A tryptophan on a β-strand, lying between a helix and a loop with two adjacent phenylalanines, marked the binding site on a virulence factor domain-containing protein from unclassified Gammaproteobacteria. Every structure and outcome described here came from a computational prediction, and none was confirmed by experiment.

The target, possibly one domain of the protein, had this sequence: MAKLKIVYWNDIPGQVVVRVGRRSTRIRLPARFMRAIERASYRLKKQGKDAFFDPWHDVDQPFDGDIREQAKVLVRTLEEHYSEEVLDKLIRASGKDETRSLDS

The first parent was a helical minibinder of 79 residues: MSLLEEIQAEGEKLIEELKNANNEEAKEVGDRFLKFVRESMKKIDESSPEGQKTVSALSFFFWLFMTIALERKKAKEAQ

Co-folded model of the target and the binder:
Amino acid sequence: MAKLKIVYWNDIPGQVVVRVGRRSTRIRLPARFMRAIERASYRLKKQGKDAFFDPWHDVDQPFDGDIREQAKVLVRTLEEHYSEEVLDKLIRASGKDETRSLDS
Amino acid sequence: MSLLEEIQAEGEKLIEELKNANNEEAKEVGDRFLKFVRESMKKIDESSPEGQKTVSALSFFFWLFMTIALERKKAKEAQ
Repeated sequence: MAKLKIVYWNDIPGQVVVRVGRRSTRIRLPARFMRAIERASYRLKKQGKDAFFDPWHDVDQPFDGDIREQAKVLVRTLEEHYSEEVLDKLIRASGKDETRSLDS
Repeated sequence: MSLLEEIQAEGEKLIEELKNANNEEAKEVGDRFLKFVRESMKKIDESSPEGQKTVSALSFFFWLFMTIALERKKAKEAQ
């Protein structure tokens, strides 16, 4: 069984994970994503919240066909969607997508 | 010692500390790790080839640390 996942810190992605059987391959996003998570985590810590364990989670992604090619497509899609401006907005909101947070 | 070597030594130390930490200690180690990443990023000149290599090393430790932390979180939830 194959699984395609995105690992998130709150709403900031950090890795794409490809699992085939017992083997997992992790694809890191560019360093700006790591930097965004670090900056957002500092803001969360200032609020007295757990910035290290609670925000990490993964999300299953649907895919068609070759999982490894779909993972490459997914990585590119994430890089294109999460511009520096989008990441800056997420950082200011402690890593949360304000559109989703306001809808709650 | 070069910035790259400093980052490798500190990253290895923090990974080992996380692996050996109980749940209370792990939160403190995580806080120190996030500070380590922030301070390291301030020192790195990403425009240079040496800086790019250093960011890559830092990124390796960041995601390894996160992987261990997520696995610990999932293991605790399974208990």

Its second and third helices faced that tryptophan, Trp56, along with the target helix bearing Met34, Ile37 and Glu38 and the loop bearing Phe52 and Phe53. Each candidate carried substitutions in the binder and was compared with the parent, the best design up to that point.

The candidate p.Leu34Tyr/p.Phe62Ile was a poorer predicted binder. In helix 2, position 34 left the target's Phe52 for its Met34, Glu38 and Ser41. In helix 3, the smaller Ile62 retained target Met34 but no longer reached Ile37 or Trp56. Either substitution could have been responsible.

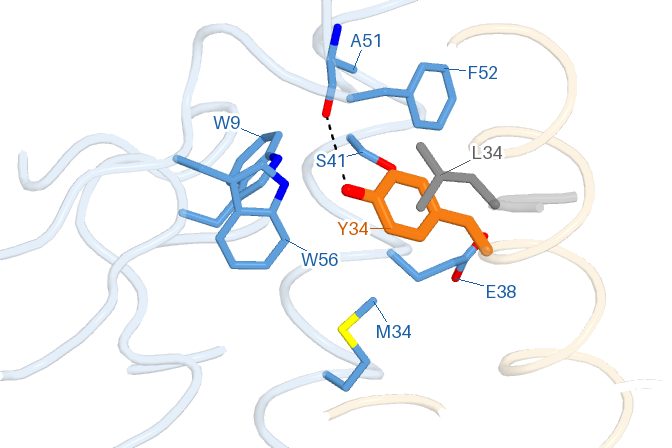
The substitution p.Leu34Tyr, with the old side chain in gray, the new one in orange, and target residues including Met34, Glu38, Ser41 and Phe52 in blue. These views use one predicted model apiece and draw its polar contacts as dashes; only those that persist from model to model count as bonds in the text.

With p.Phe60Trp/p.Trp63Tyr, predicted binding was essentially unchanged. In helix 3, Trp60 leaned on target Arg28, which phenylalanine had only grazed. Tyr63 gave up the target's Met34, Ile37 and Trp56 but formed hydrogen bonds to the backbone of Gly14 and Leu29, so gains and losses may have balanced.

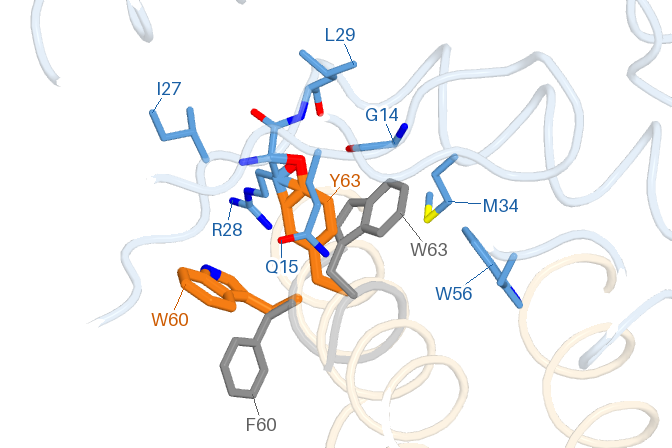
The pair p.Phe60Trp/p.Trp63Tyr near target Gly14, Gln15, Arg28 and Leu29.

In helix 2, p.Arg38Phe was computed to be unfavorable. The arginine had lain against target Tyr42 and formed a salt bridge with Glu38. The ring still touched Glu38 but could not complement its charge, a plausible cause of the decline. The bridge from binder Asp31 to target Lys45 also disappeared.

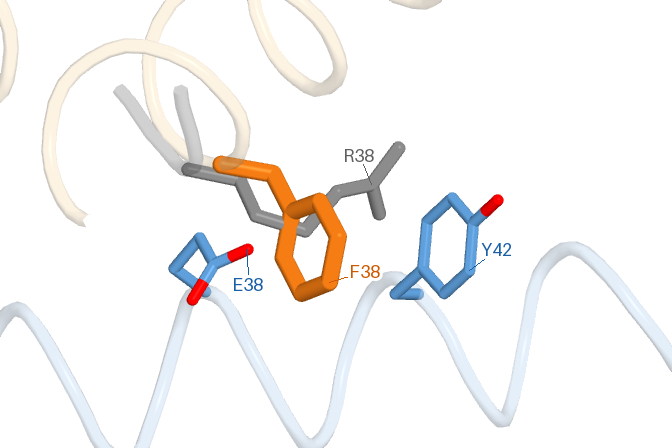
The substitution p.Arg38Phe beside target Glu38 and Tyr42.

The model rated p.Val55Ile as neutral. Valine, early in helix 3, had only brushed target Ala31, whereas isoleucine reached target Met34. The added nonpolar contact brought no evident benefit, and the parent was retained.

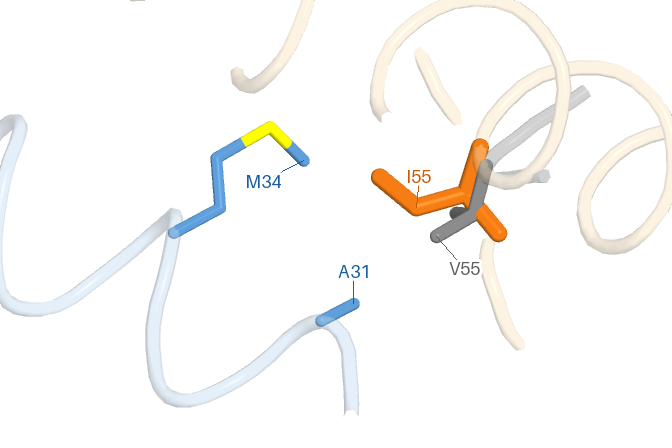
The substitution p.Val55Ile with target Ala31 and Met34.

The pair p.Val37Phe/p.Met66Leu was predicted to diminish binding. Phe37, in helix 2, added target Met34 to an existing contact with Glu38, while Leu66, in helix 3, kept the target's Val7 and Trp56 but lost Gln15. Binder Trp63 also parted from target Ile37 and Trp56, suggesting that the new bulk or branching disturbed the surrounding fit.

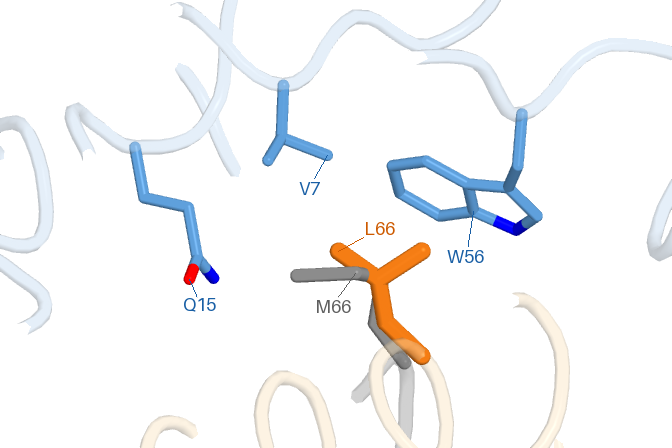
The substitution p.Met66Leu among target Val7, Gln15 and Trp56.

By the model, p.Phe62Trp was less likely to bind. The indole met the same target residues as the phenyl ring: Met34, Ile37 and Trp56. Around it, however, binder Leu58 and Ser59 lost target Met34, and Trp63 lost Ile37. The larger ring may have held its neighbors away from the target helix.

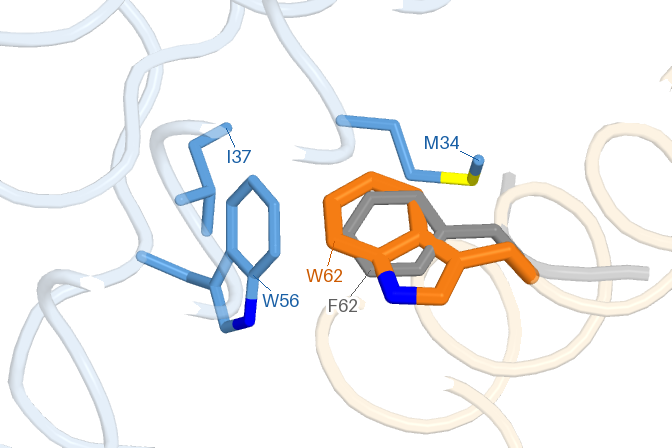
The substitution p.Phe62Trp against target Met34, Ile37 and Trp56.

Adding a hydroxyl through p.Phe62Tyr also gave a poorer predicted binder. The ring stayed with target Met34 and Trp56, but both it and binder Trp63 lost Ile37. A hydroxyl is costly to bury without a partner, and it probably suited this nonpolar patch badly.

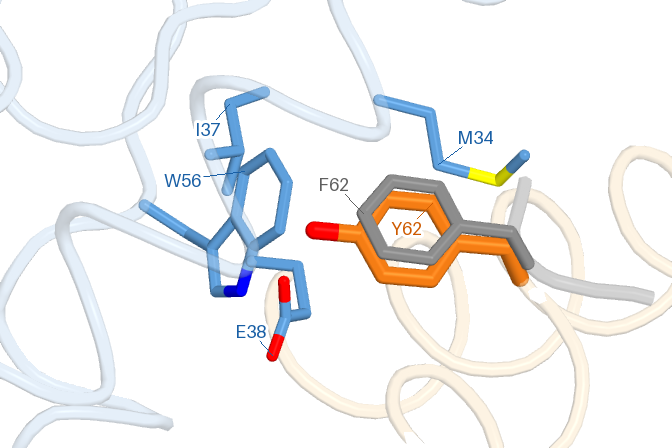
The substitution p.Phe62Tyr with target Met34, Ile37, Glu38 and Trp56.

The candidate p.Met66Lys/p.Lys73Glu was computed to be strongly unfavorable, and the binder could not be placed reliably. In the parent, Met66 had rested on target Val7, Gln15 and Trp56, while Lys73, farther along helix 3, donated hydrogen bonds to the backbone of Phe53, Asp54 and Trp56. A charge in the largely nonpolar patch, or a carboxylate facing carbonyl oxygens, could have explained the result.

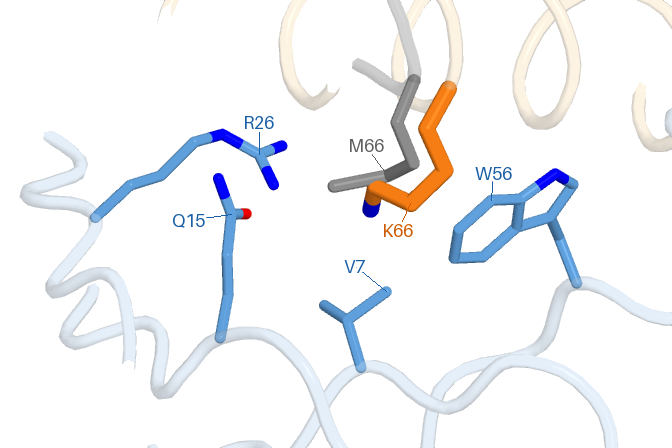
The substitution p.Met66Lys with target Val7, Gln15, Arg26 and Trp56.

Predicted binding held about level with p.Leu58Met/p.Ser59Gln. Both helix 3 positions kept target Met34, and the longer Gln59 added Ala31 and a hydrogen bond to the Leu29 backbone. These gains were perhaps offset elsewhere, as binder Trp63 lost target Ile37 and Trp56, and Lys73 lost its bond to Phe53.

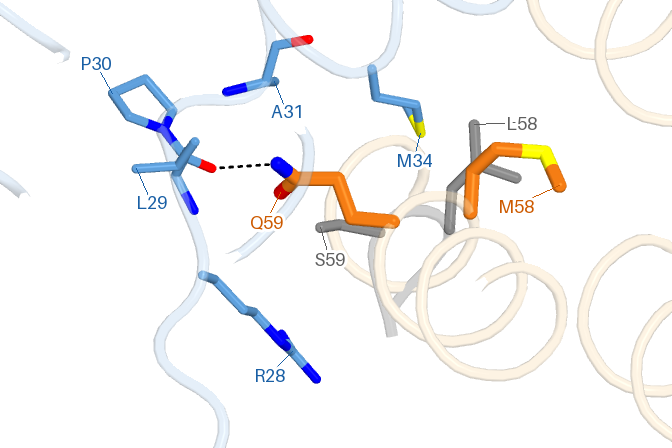
The pair p.Leu58Met/p.Ser59Gln beside target Leu29, Ala31 and Met34.

The conservative pair p.Ser59Thr/p.Lys73Arg was less likely to bind, by the model. Thr59 only skimmed target Met34, against which serine had rested. Arg73 preserved the bonds to the backbone of target Asp54 and Trp56 but touched Phe53 without bonding to it. A new salt bridge from binder Glu71 to target Arg26 evidently did not compensate.

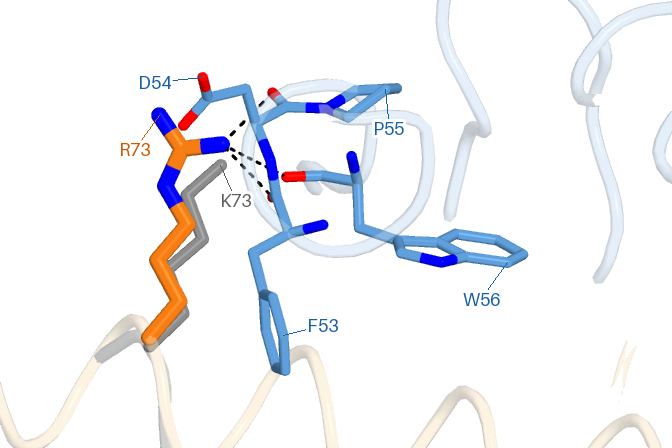
The substitution p.Lys73Arg along target Phe53, Asp54, Pro55 and Trp56.

On its own, p.Lys73Met was predicted to diminish binding. Methionine, similar in reach to lysine, lay against target Phe53 but made none of the backbone hydrogen bonds. This pointed to the ammonium group as the useful part of the lysine.

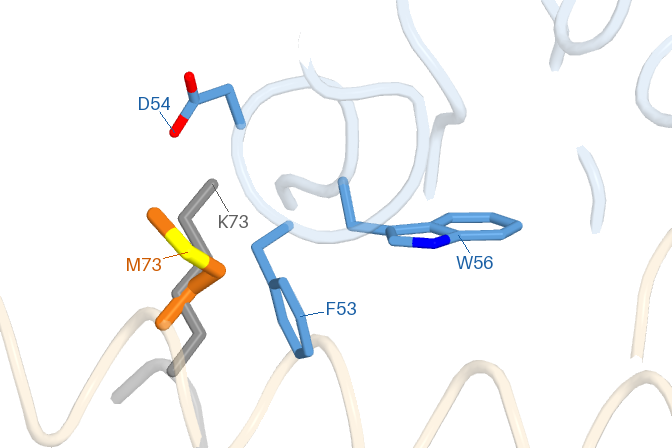
The substitution p.Lys73Met near target Phe53, Asp54 and Trp56.

The candidate p.Leu34Met/p.Ser59Leu was a far better predicted binder and became the parent. The binder's new Met34 lay against target Glu38 and Ser41 instead of Phe52, and Leu59 covered target Ala31 as well as Met34. Contacts shifted elsewhere too: binder Asn23 gained target Phe53, and Phe65 gained Trp56 as Phe62 lost it. A flexible chain at 34 and more nonpolar surface at 59 may have seated the binder better on the target helix, although their contributions were not separated.

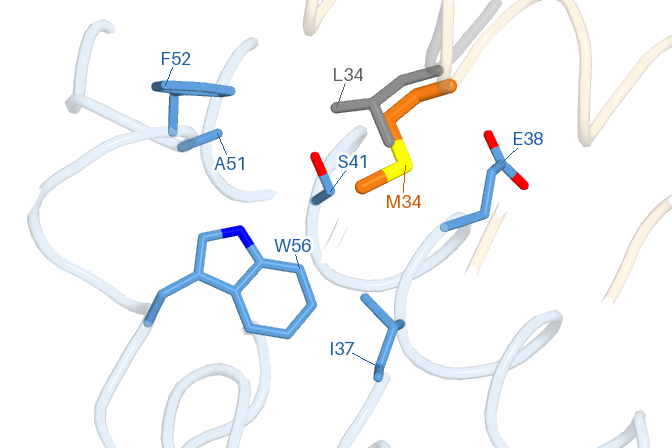
The substitution p.Leu34Met amid target Ile37, Glu38, Ser41 and Phe52.

At the same positions, p.Met34Lys/p.Leu59Val was predicted to diminish binding sharply. Lys34 left target Glu38 and Ser41 for Phe52, and binder Asp31 came near the like charge of target Asp50. The shorter Val59 still touched target Ala31 and Met34. The contacts thus cast more suspicion on the lysine, without clearing the valine.

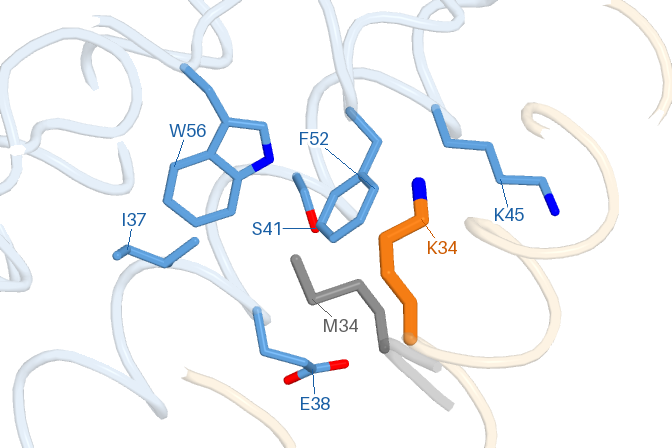
The substitution p.Met34Lys with target Glu38, Ser41, Lys45 and Phe52.

By the model, p.Phe62Ile/p.Lys73Glu was far less likely to bind, and no dependable arrangement of the complex emerged. The substitutions removed both the ring that met target Met34 and Ile37 and the amine bonded to the backbone of Asp54 and Trp56. Glu73 was common to this candidate and the earlier one that could not be placed, though neither tested it alone.

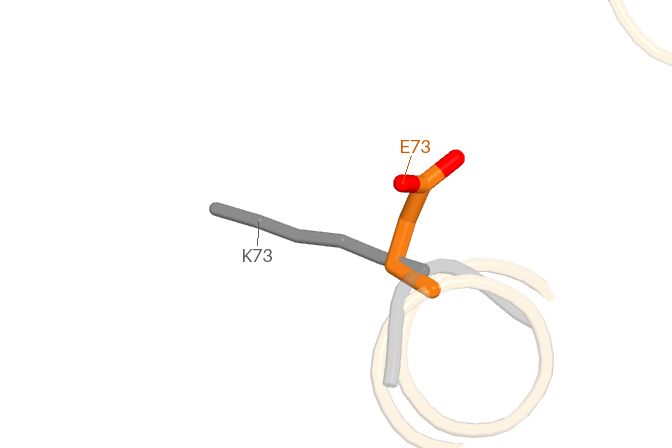
The substitution p.Lys73Glu, with the old binder superimposed on the new pose and no target residue near enough to draw.

Removing a side chain through p.Trp63Gly was predicted to boost binding, and this candidate became the parent. The tryptophan, broadly engaged in the starting design, had by now kept only target Arg28. Glycine made marginal contact with target Gln15 and Arg26, while binder Thr67, a turn away, gained a hydrogen bond to Gln15. Glycine usually destabilizes a helix, but losing the indole may have let helix 3 settle against the target's strands.

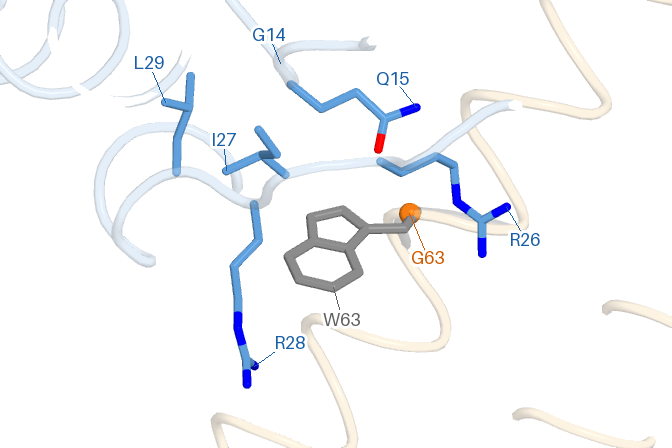
The substitution p.Trp63Gly facing target Gly14, Gln15, Arg26 and Arg28.

The substitution p.Phe62Leu was computed to be unfavorable. Leucine kept target Met34 but lost Ile37, as isoleucine and tyrosine had. Binder Leu59 also lost target Ala31, and Ser56 lost a hydrogen bond to Arg28. Hydrophobicity alone seemed insufficient here without the size and shape of a phenyl ring.

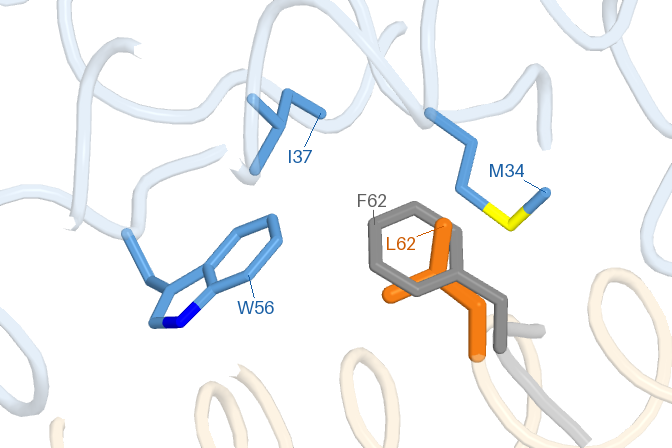
The substitution p.Phe62Leu among target Met34, Ile37 and Trp56.

The candidate p.Val37Arg was a poorer predicted binder. Arginine preserved the valine's contacts with target Met34 and Glu38, added a salt bridge to the latter and reached Arg35. Meanwhile, binder Glu46 lost its bridge to Arg35, and Ser56 a hydrogen bond to target Arg28. The new ion pair may have come at the expense of established ones.

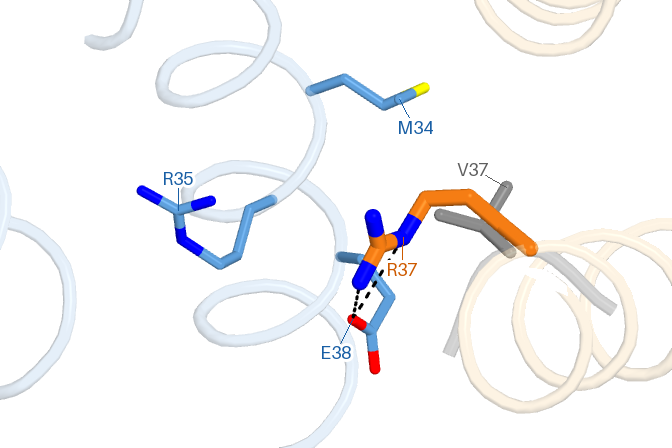
The substitution p.Val37Arg beside target Met34, Arg35 and Glu38.

The best design overall, a far better predicted binder than the start, carried p.Leu34Met/p.Ser59Leu/p.Trp63Gly: MSLLEEIQAEGEKLIEELKNANNEEAKEVGDRFMKFVRESMKKIDESSPEGQKTVSALLFFFGLFMTIALERKKAKEAQ

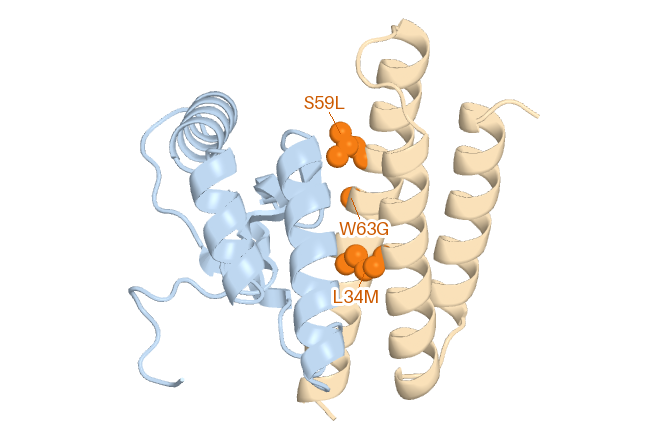
The whole final complex, with the target in pale blue, the binder in pale orange and the side chains that differ from the start as orange spheres.

For this target, the predictions favored a closely fitted nonpolar face on helix 3. Binder Phe62 met the target's Met34 and Ile37, while Phe65, Met66, Ala69 and Leu70 gathered around its Trp56. Methionine at binder position 34 and leucine at 59 were favored as a pair, along with a compact valine at 37 and, in that setting, glycine at 63. Around this core, the preferred design used Lys73 to donate hydrogen bonds to the target backbone and Arg38 to pair with target Glu38.

The changes tried at binder positions 55, 58 and 60 appeared to be tolerated. The predictions argued against a larger, more polar or aliphatic replacement for Phe62, a bulky residue at 37, and loss of the positive charge at 38 or 73. On the evidence of paired substitutions only, they also disfavored lysine at 34 or 66 and glutamate at 73.